Researcher: A leucine near the end of a hydrophobic helix marks this site on the target, a hydrogenase maturation protease from Cyanophyceae.

The target sequence is: MMDYLIIGFGNTLRGDDGVGPQVAEAIAQWQLANVRSRSVHQLTPELAAEIAQAQTVIFVDATVQGETVQWRAIAAGAEAPCTAHYADPRSLLVISQILYGRSPQAYELLIPAVDFSFGETLSETTKNNLKVALEKLKKILGSDLQKA

The starting minibinder, 94 residues long, is: RRRRRRDDDDASDLWREILVRLQPQLPRSAKKEREAKRENPDIDEEDIRRRVVRENRRFAKRIFEEVLDNLEDIDDDEARHNKRFFRKLLRQLN

Predicted complex (target, then binder):
């Protein structure tokens, strides 16, 4: 069982929507022994098996709401009907608990984003928010890059 | 105001319908675990979890089989993808 699973998701061909995947790729380069990261275009039910193997899962996504990087605890949606038009973090937690018997401690890390035009480049605003998000994750993961 | 990349995905409608049917199993599973512990205090909690998971998988398999039946005569790219996915999932849950 891994301590942390980071799932960064979004469409890397749609400007700032690629910020989640870029966080996940940066975390992977830190090569932390108890941390696994996934960079995906969209959340799929297949992730639920891996989510069930983590003590903590962190979903990293772009948001058009707010101007600061946000950190939020989330839980499986036990009594609310799923009204999302796509797989979302709370629905994956439902699947993890129901089909695999485990639901980890779970969080969203939401990164403010402004430009979703076709392209692989983050806006300057979102690049700055990416840096803030990585600093937050460094503290949360207890990153010990100095020990390497 | 999330970006529309996910709002326009028609494949999510099928999965949303499945989740509506699966979500009630969360409180039911918790209740079953509490009752099993109460009825047999010496039972291993992992054994209770495995029993509840087996029951939940059996319930979910019926839903996935129904989804496959409903897709049987549909032959667009999305339906073919969904058939492959749910067939693979059913094999993994055996």
């Amino acid at each position: 069982m891994m301590d942390y699973l980071i799932i960064g998701f979004g469409n890397t061909l749609r400007g700032d929507d690629g910020v989640g995947p870029q966080v996940a790729e940066a975390i992977a380069q830190w090569q932390l022994a108890n941390v696994r990261s996934r960079s995906v275009h969209q959340l799929t039910p297949e992730l639920a098996a891996e989510i069930a193997q983590a003590q903590t899962v962190i979903f990293v996504d772009a948001t058009v709401q707010g101007e600061t990087v946000q950190w939020r605890a989330i839980a499986a949606g036990a009594e609310a009907p799923c009204t999302a038009h796509y797989a979302d973090p709370r629905s994956l937690l439902v699947i993890s608990q129901i089909l695999y018997g485990r639901s980890p401690q779970a969080y969203e890390l939401l990164i403010p984003a402004v430009d979703f035009s076709f392209g692989e480049t983050l806006s300057e605003t979102t690049k700055n928010n990416l840096k803030v998000a990585l600093e937050k994750l460094k503290k949360i993961l207890g990153s010990d890059l100095q020990k390497a | 105001r999330r970006r529309r990349r996910r709002d326009d995905d028609d494949a999510s409608d099928l999965w949303r319908e499945i989740l509506v049917r699966l979500q009630p199993q969360l409180p039911r599973s918790a209740k079953k675990e509490r009752e099993a512990k109460r009825e047999n205090p010496d039972i291993d909690e992992e054994d209770i979890r495995r029993r509840v998971v087996r029951e939940n998988r059996r319930f979910a398999k019926r839903i996935f089989e129904e989804v496959l039946d409903n897709l049987e005569d549909i032959d667009d790219d999305e339906a073919r993808h969904n058939k492959r996915f749910f067939r693979k999932l059913l094999r993994q849950l055996n």

How do they meet?

Modeller: That leucine is the target's Leu99. The binder's three helices cover it, nearby Val94, Ile95 and Ile98, and a patch at Pro45 and Glu46. All structures and outcomes here are computed, so they are plausible but unconfirmed by measurement. Each design mutates the template, meaning the best binder so far.

Researcher: In helix 2, Arg49 rests against target Gly101, and Arg57 hydrogen-bonds to the target's Leu99 backbone. After arginine 49 to glutamate and arginine 57 to tyrosine, does it bind more or less avidly?

Modeller: Far less avidly, the prediction says, and no reliable pose emerges. Losing that hydrogen bond or reversing the charge could be responsible.

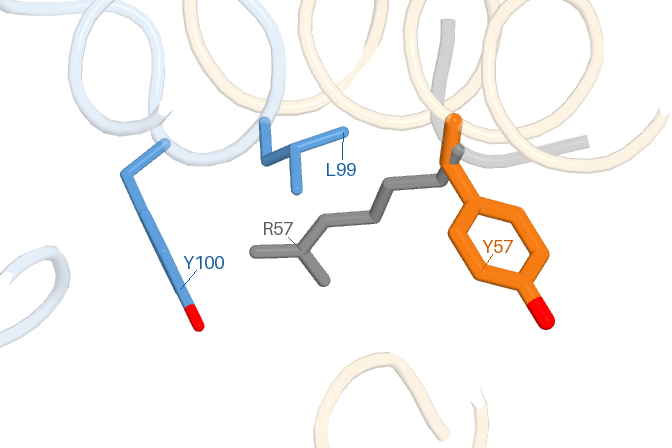
Arginine 57 to tyrosine near target Leu99 and Tyr100, with the old side chain gray, the new one orange and target residues blue. In every panel, a dashed line is a polar contact in that particular model; the text goes by what most predictions agree on, which may be fewer bonds.

Researcher: In the binder's opening loop, Arg3 touches target Phe116, and Asp7 grazes target Tyr86. Tell me plainly whether arginine 3 to lysine with aspartate 7 to serine helps or harms binding.

Modeller: Neither, really, as modelled. The new residues find no lasting contact, suggesting the old ones contribute little.

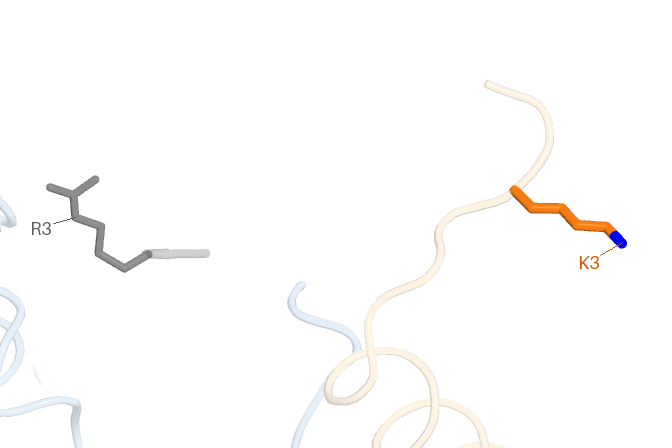
Arginine 3 to lysine, with the old binder laid onto the new pose and no target residue close enough to draw.

Researcher: Trp15 in helix 1 lies against target Pro45 and Ile95, while the binder's own Glu46, in helix 2, has no stable partner. With tryptophan 15 to tyrosine and glutamate 46 to asparagine, do we lose affinity?

Modeller: No, predicted affinity is kept. Tyr15 meets target Pro45, Tyr86 and Ala87 and hydrogen-bonds to Ser91, while binder Gln92 bonds to target Tyr100. These gains may offset the lost Ile95 contact. A tie leaves the template unchanged.

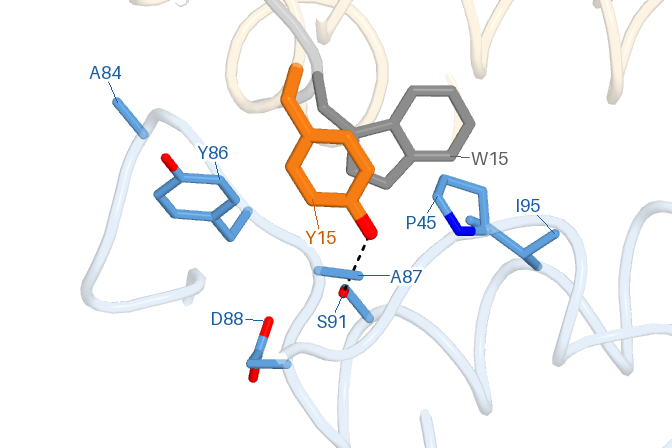
Tryptophan 15 to tyrosine among target Pro45, Tyr86, Ser91 and Ile95.

Researcher: Leu19 in helix 1 contacts target Ser91 and Ile95, and Val53 in helix 2 skims target Ile98 through Gly101. After leucine 19 to isoleucine and valine 53 to leucine, is binding more or less avid?

Modeller: More avid, by prediction, and this becomes the template. Ile19 adds target Cys82, and the longer Leu53 settles against target Tyr100. The binder shifts, giving up Ser12's packing against target His85 and Gln23's bond to target Gly77. Better hydrophobic fit may explain the gain, though neither mutation is isolated.

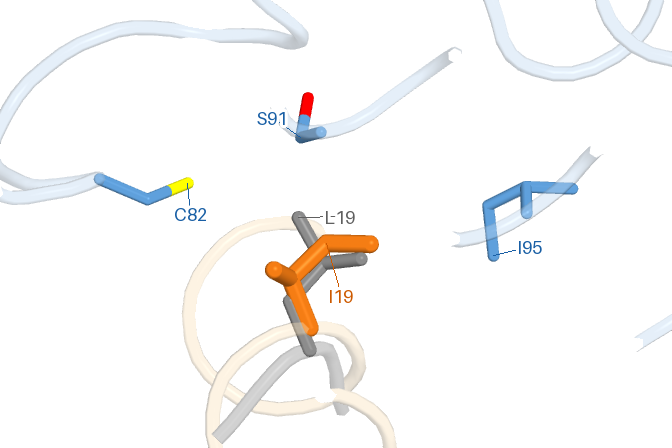
Leucine 19 to isoleucine beside target Cys82, Ser91 and Ile95.

Researcher: Arg16 in helix 1 now only brushes target Cys82, and Glu78 in helix 3 holds no contact. Does arginine 16 to alanine with glutamate 78 to aspartate help or harm?

Modeller: Neither, in the prediction. The pose moves, Ala16 grazes target Ala84 and His85, and Asp78 stays unengaged, so one marginal contact seems to replace another.

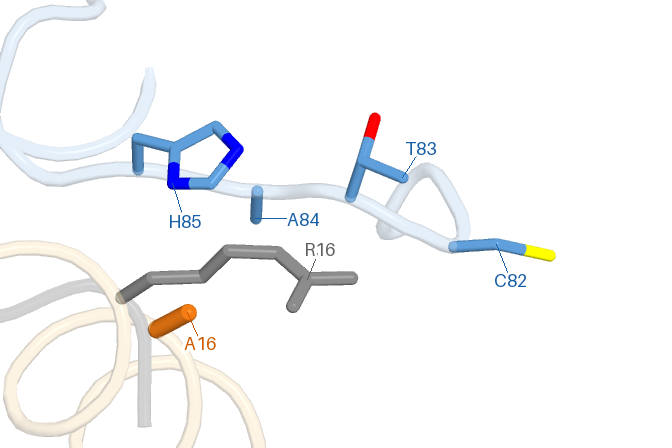
Arginine 16 to alanine near target Cys82, Ala84 and His85.

Researcher: Leu22 in helix 1 lightly touches target Val94 and Ile98, and Leu53 leans on target Tyr100. If we make leucine 22 to alanine and leucine 53 to valine, do we lose affinity?

Modeller: Yes, predicted affinity falls sharply, with no dependable pose. The starting binder docks with Val53, so shrinking Leu22 probably contributes, perhaps by loosening the binder's own packing.

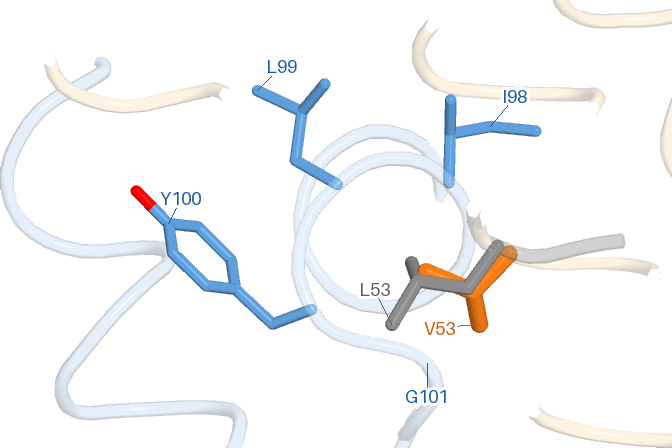
Leucine 53 to valine beside target Ile98 through Gly101.

Researcher: Leu89 in helix 3 contacts target Leu99. After leucine 89 to histidine, plus leucine 53 to methionine at the target's Tyr100, does it bind more or less avidly?

Modeller: Much less avidly, as computed. Met53 spans target Leu99 through Gly101, while His89 turns to target Glu46. Binder Gln23 gains target Ala78, but Leu26, Phe64 and Phe85 lose target Val94, Leu99 and Glu46, respectively. A polar histidine may unsettle the hydrophobic cluster.

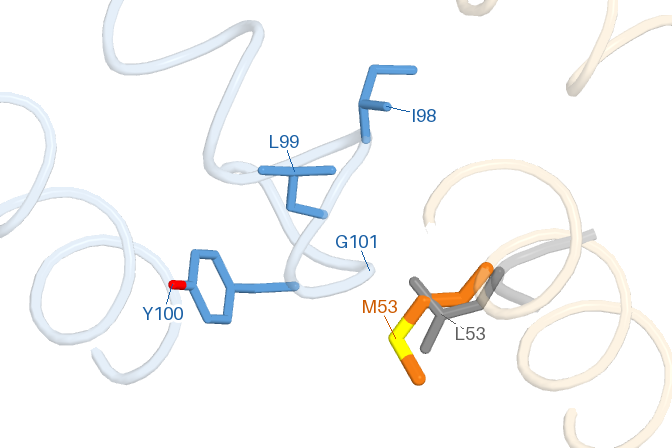
Leucine 53 to methionine beside target Ile98 through Gly101.

Researcher: Arg2 in the loop forms a salt bridge with target Asp61, bonds to Ala62's backbone and touches Val64. Leu26 in helix 1 nestles among target Ala76, Val94, Gln97 and Ile98. Does arginine 2 to alanine with leucine 26 to alanine help or harm?

Modeller: It harms predicted binding greatly. The binder shifts, Ala2 disengages, and Ala26 scarcely reaches target Gln97 and Ile98. Methyl groups presumably replace neither the charge nor the bulk.

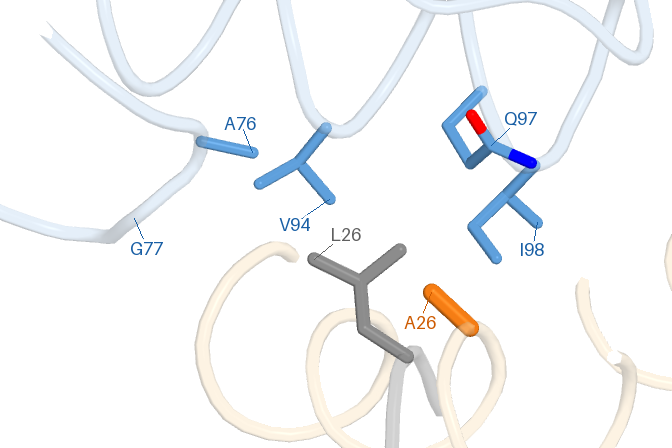
Leucine 26 to alanine among target Ala76, Val94, Gln97 and Ile98.

Researcher: Loop residue Arg5 has no lasting contact in this template, and Phe64 in helix 2 presses on target Leu99. With arginine 5 to tyrosine and phenylalanine 64 to lysine, do we lose affinity?

Modeller: Yes, expected affinity drops steeply, and the binder cannot be placed with confidence. A likely cause is putting a charge where a nonpolar ring covers that leucine.

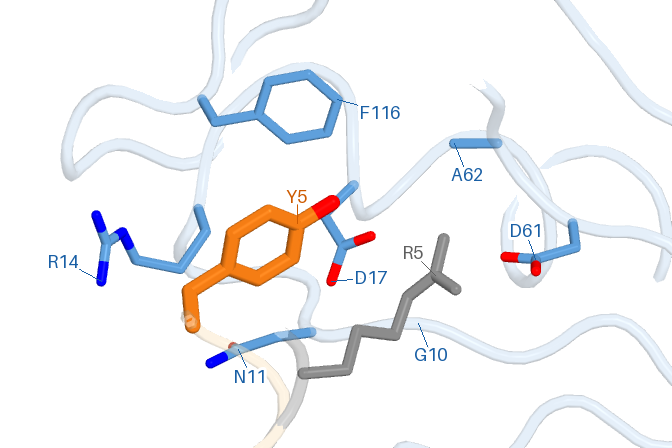
Arginine 5 to tyrosine, laid onto the template's pose, near target Asp17, Asp61 and Phe116.

Researcher: Asn56 in helix 2 touches target Ile98, and Leu89 touches target Leu99. After asparagine 56 to serine and leucine 89 to isoleucine, is binding more or less avid?

Modeller: Less avid, in the prediction. Both contacts survive in a shifted pose, Ser56 adds a hydrogen bond to the target's Ile98 backbone, and Ile19 gains target Ala78 and Val94. The contacts don't explain the decline.

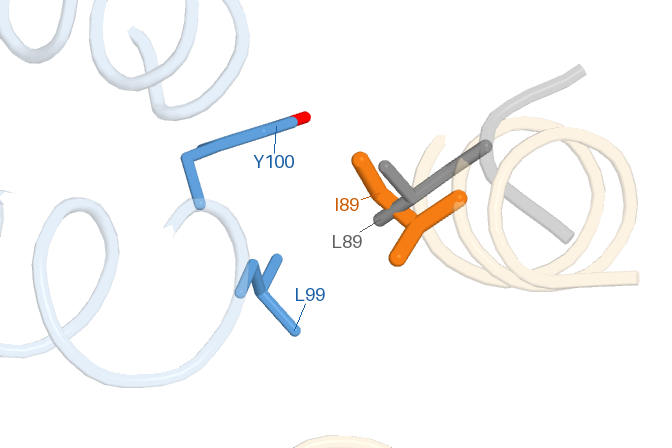
Leucine 89 to isoleucine near target Leu99 and Tyr100.

Researcher: Take arginine 2 to glutamine, at the bridge to target Asp61, with leucine 53 to arginine, against target Tyr100. Does that help or harm?

Modeller: It harms modelled binding. Gln2 holds no contact, while Arg53 lies against target Tyr100 and Gly101. The missing salt bridge, the new charge by a hydrophobic patch, or both may matter.

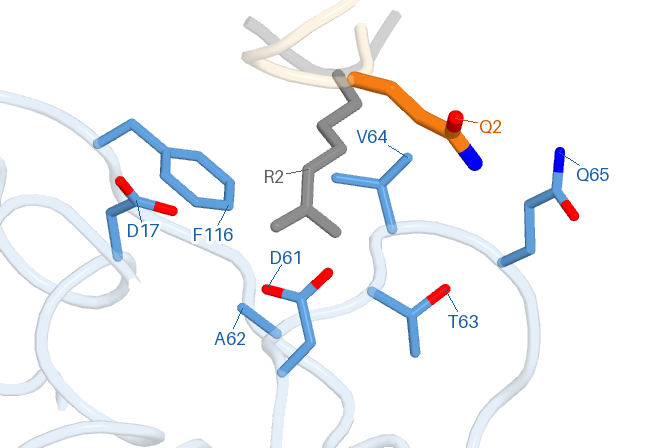
Arginine 2 to glutamine near target Asp61, Ala62 and Val64.

Researcher: In the loop, Arg3 grazes target Phe116, and Arg6 grazes target Gln42. Do arginine 3 to aspartate and arginine 6 to histidine cost affinity?

Modeller: No, computed affinity holds. Asp3 just reaches target Tyr86, and His6 target Arg14, so both positions look peripheral.

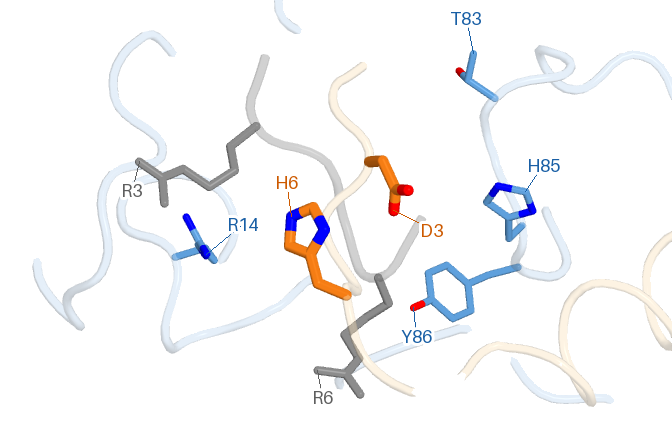
Arginine 6 to histidine and arginine 3 to aspartate near target Arg14 and Tyr86, with the old binder laid onto the new pose.

Researcher: Asp7 in the loop brushes target Ala84, and Ser12 in helix 1 rests on target Tyr86, bonding to its backbone. After aspartate 7 to tyrosine and serine 12 to arginine, does it bind more or less avidly?

Modeller: Apparently neither; predicted binding looks unchanged. Tyr7 meets target Gln42 and Tyr86, and Arg12 meets target Ala84, perhaps compensating for the lost hydrogen bond.

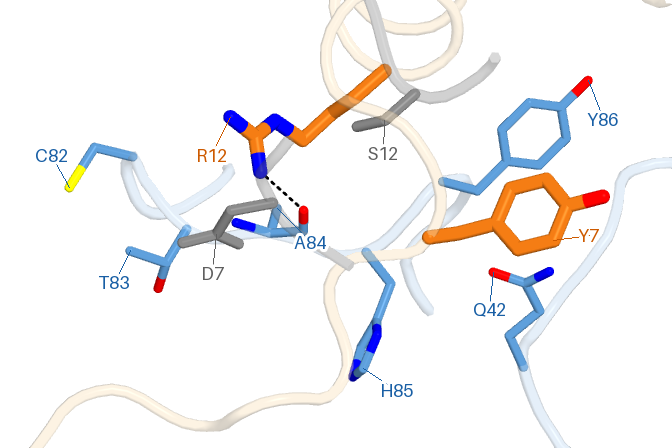
Serine 12 to arginine and aspartate 7 to tyrosine near target Gln42, Ala84 and Tyr86.

Researcher: Leu26 sits among target Ala76, Val94, Gln97 and Ile98, and Gln92 in helix 3 skims target Tyr100. Does leucine 26 to isoleucine with glutamine 92 to asparagine help or harm?

Modeller: Neither, really, by prediction. Ile26 keeps those partners except Ala76, and Asn92 has none. Similar hydrophobic bulk seems sufficient at position 26.

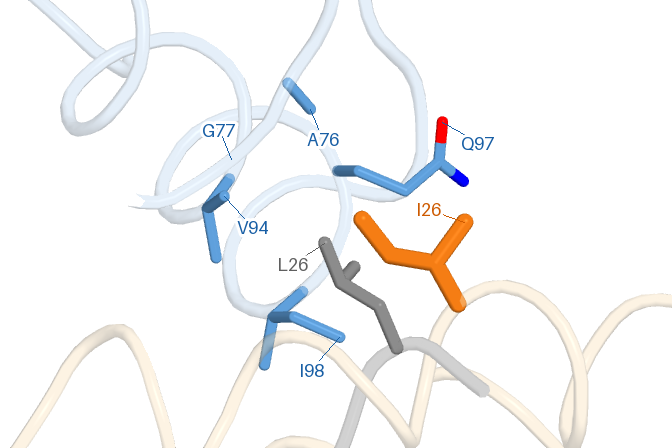
Leucine 26 to isoleucine among target Ala76, Val94, Gln97 and Ile98.

Researcher: Ala60 in helix 2 just reaches target Ile98 and Leu99, and Arg2 pairs with target Asp61. With arginine 2 to tyrosine and alanine 60 to tyrosine, do we lose affinity?

Modeller: Yes, predicted affinity falls heavily, leaving no trustworthy pose. Tyr2 cannot form the salt bridge, and Tyr60 may crowd the target helix.

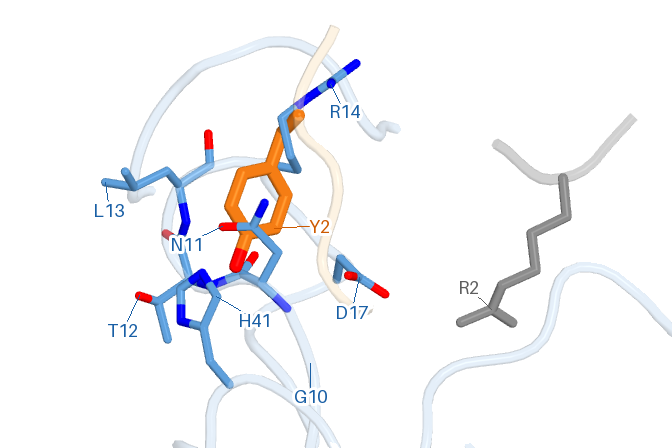
Arginine 2 to tyrosine, laid onto the template's pose, near target Arg14, Asp17 and His41.

Researcher: Neither Ala11 nor Lys37 in helix 1 steadily touches the target. After alanine 11 to leucine and lysine 37 to arginine, is binding more or less avid?

Modeller: Modelled binding looks unchanged, probably because both positions remain unengaged. Binder Arg16 gains a contact with target Ala84, without evident benefit.

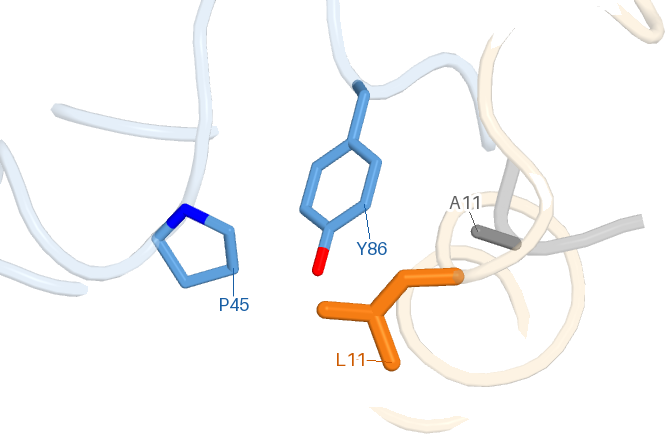
Alanine 11 to leucine with target Pro45 and Tyr86.

Researcher: Consider leucine 26 to proline, at the contact with target Val94 and Ile98, and leucine 53 to serine, at target Tyr100. Do they help or harm?

Modeller: They harm predicted binding severely, and no convincing pose remains. Proline may distort helix 1, while serine offers little hydrophobic surface.

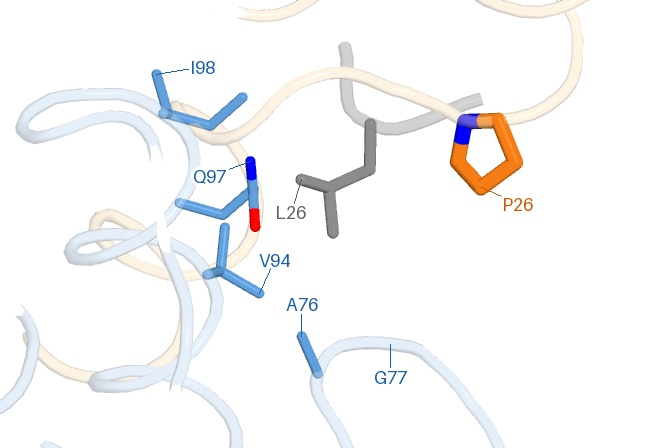
Leucine 26 to proline, laid onto the template's pose, near target Val94, Gln97 and Ile98.

Researcher: Lys31 in helix 1 has no steady partner, and Phe85 in helix 3 lies against target Pro45 and Glu46. If we make lysine 31 to alanine and phenylalanine 85 to tyrosine, do we lose affinity?

Modeller: No, we gain predicted affinity, and this becomes the template. Tyr85 hydrogen-bonds to target Glu46, the pose adjusts, and Arg16 gains target His85. Pairing a hydroxyl with a carboxylate plausibly helps, though Ala31, still out of contact, could contribute by favoring the helix.

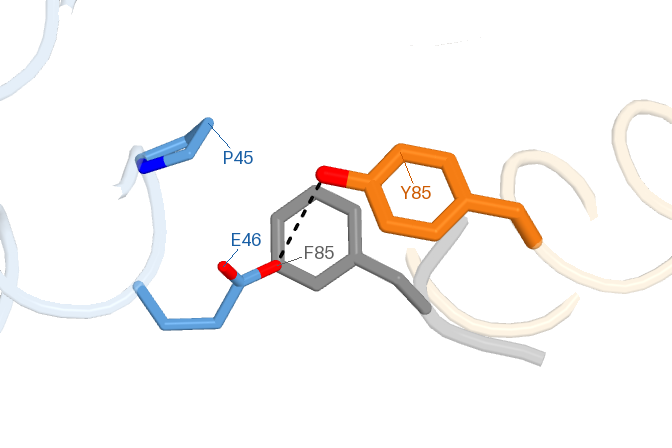
Phenylalanine 85 to tyrosine beside target Pro45 and Glu46.

Researcher: Which design is best overall?

Modeller: That one, carrying leucine 19 to isoleucine, lysine 31 to alanine, valine 53 to leucine and phenylalanine 85 to tyrosine. It is predicted to bind far better than the start, with a confidently modelled interface.

Its sequence is: RRRRRRDDDDASDLWREIIVRLQPQLPRSAAKEREAKRENPDIDEEDIRRRVLRENRRFAKRIFEEVLDNLEDIDDDEARHNKRYFRKLLRQLN

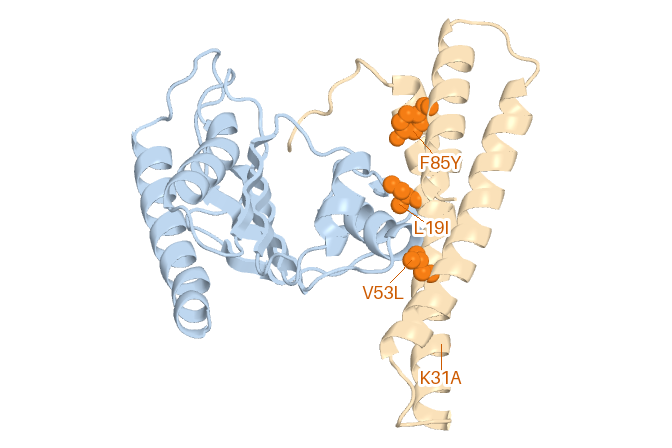
The final complex, with the target pale blue, the binder pale orange and side chains that differ from the start as orange spheres.

Researcher: What does this target want from a binder?

Modeller: The predictions favor hydrophobic cover along the target helix from Ser91 to Tyr100. Binder Trp15 and Ile19 cover target Ile95, Leu26 covers target Val94 and Ile98, Phe64 and Leu93 cover target Leu99, and Leu53 meets target Tyr100. Tyrosine seems acceptable at binder position 15, and isoleucine at 26.

Around that core they favor polar partners: Arg2 for target Asp61, Tyr85 for target Glu46, and Arg57 for the target's Leu99 backbone. Binder Ser12, Arg16 and Gln23 add hydrogen bonds, although positions 12 and 16, like 3, 6 and 7, tolerate change in earlier templates.

Because the mutations come in pairs, individual blame is uncertain. Still, the predictions disfavor designs that remove the binder's Arg2 or Arg57, shrink its Leu22, Leu26 or Leu53, enlarge its Ala60, put proline in helix 1, or swap its hydrophobic side chains for polar or charged ones beside the target's Leu99 and Tyr100.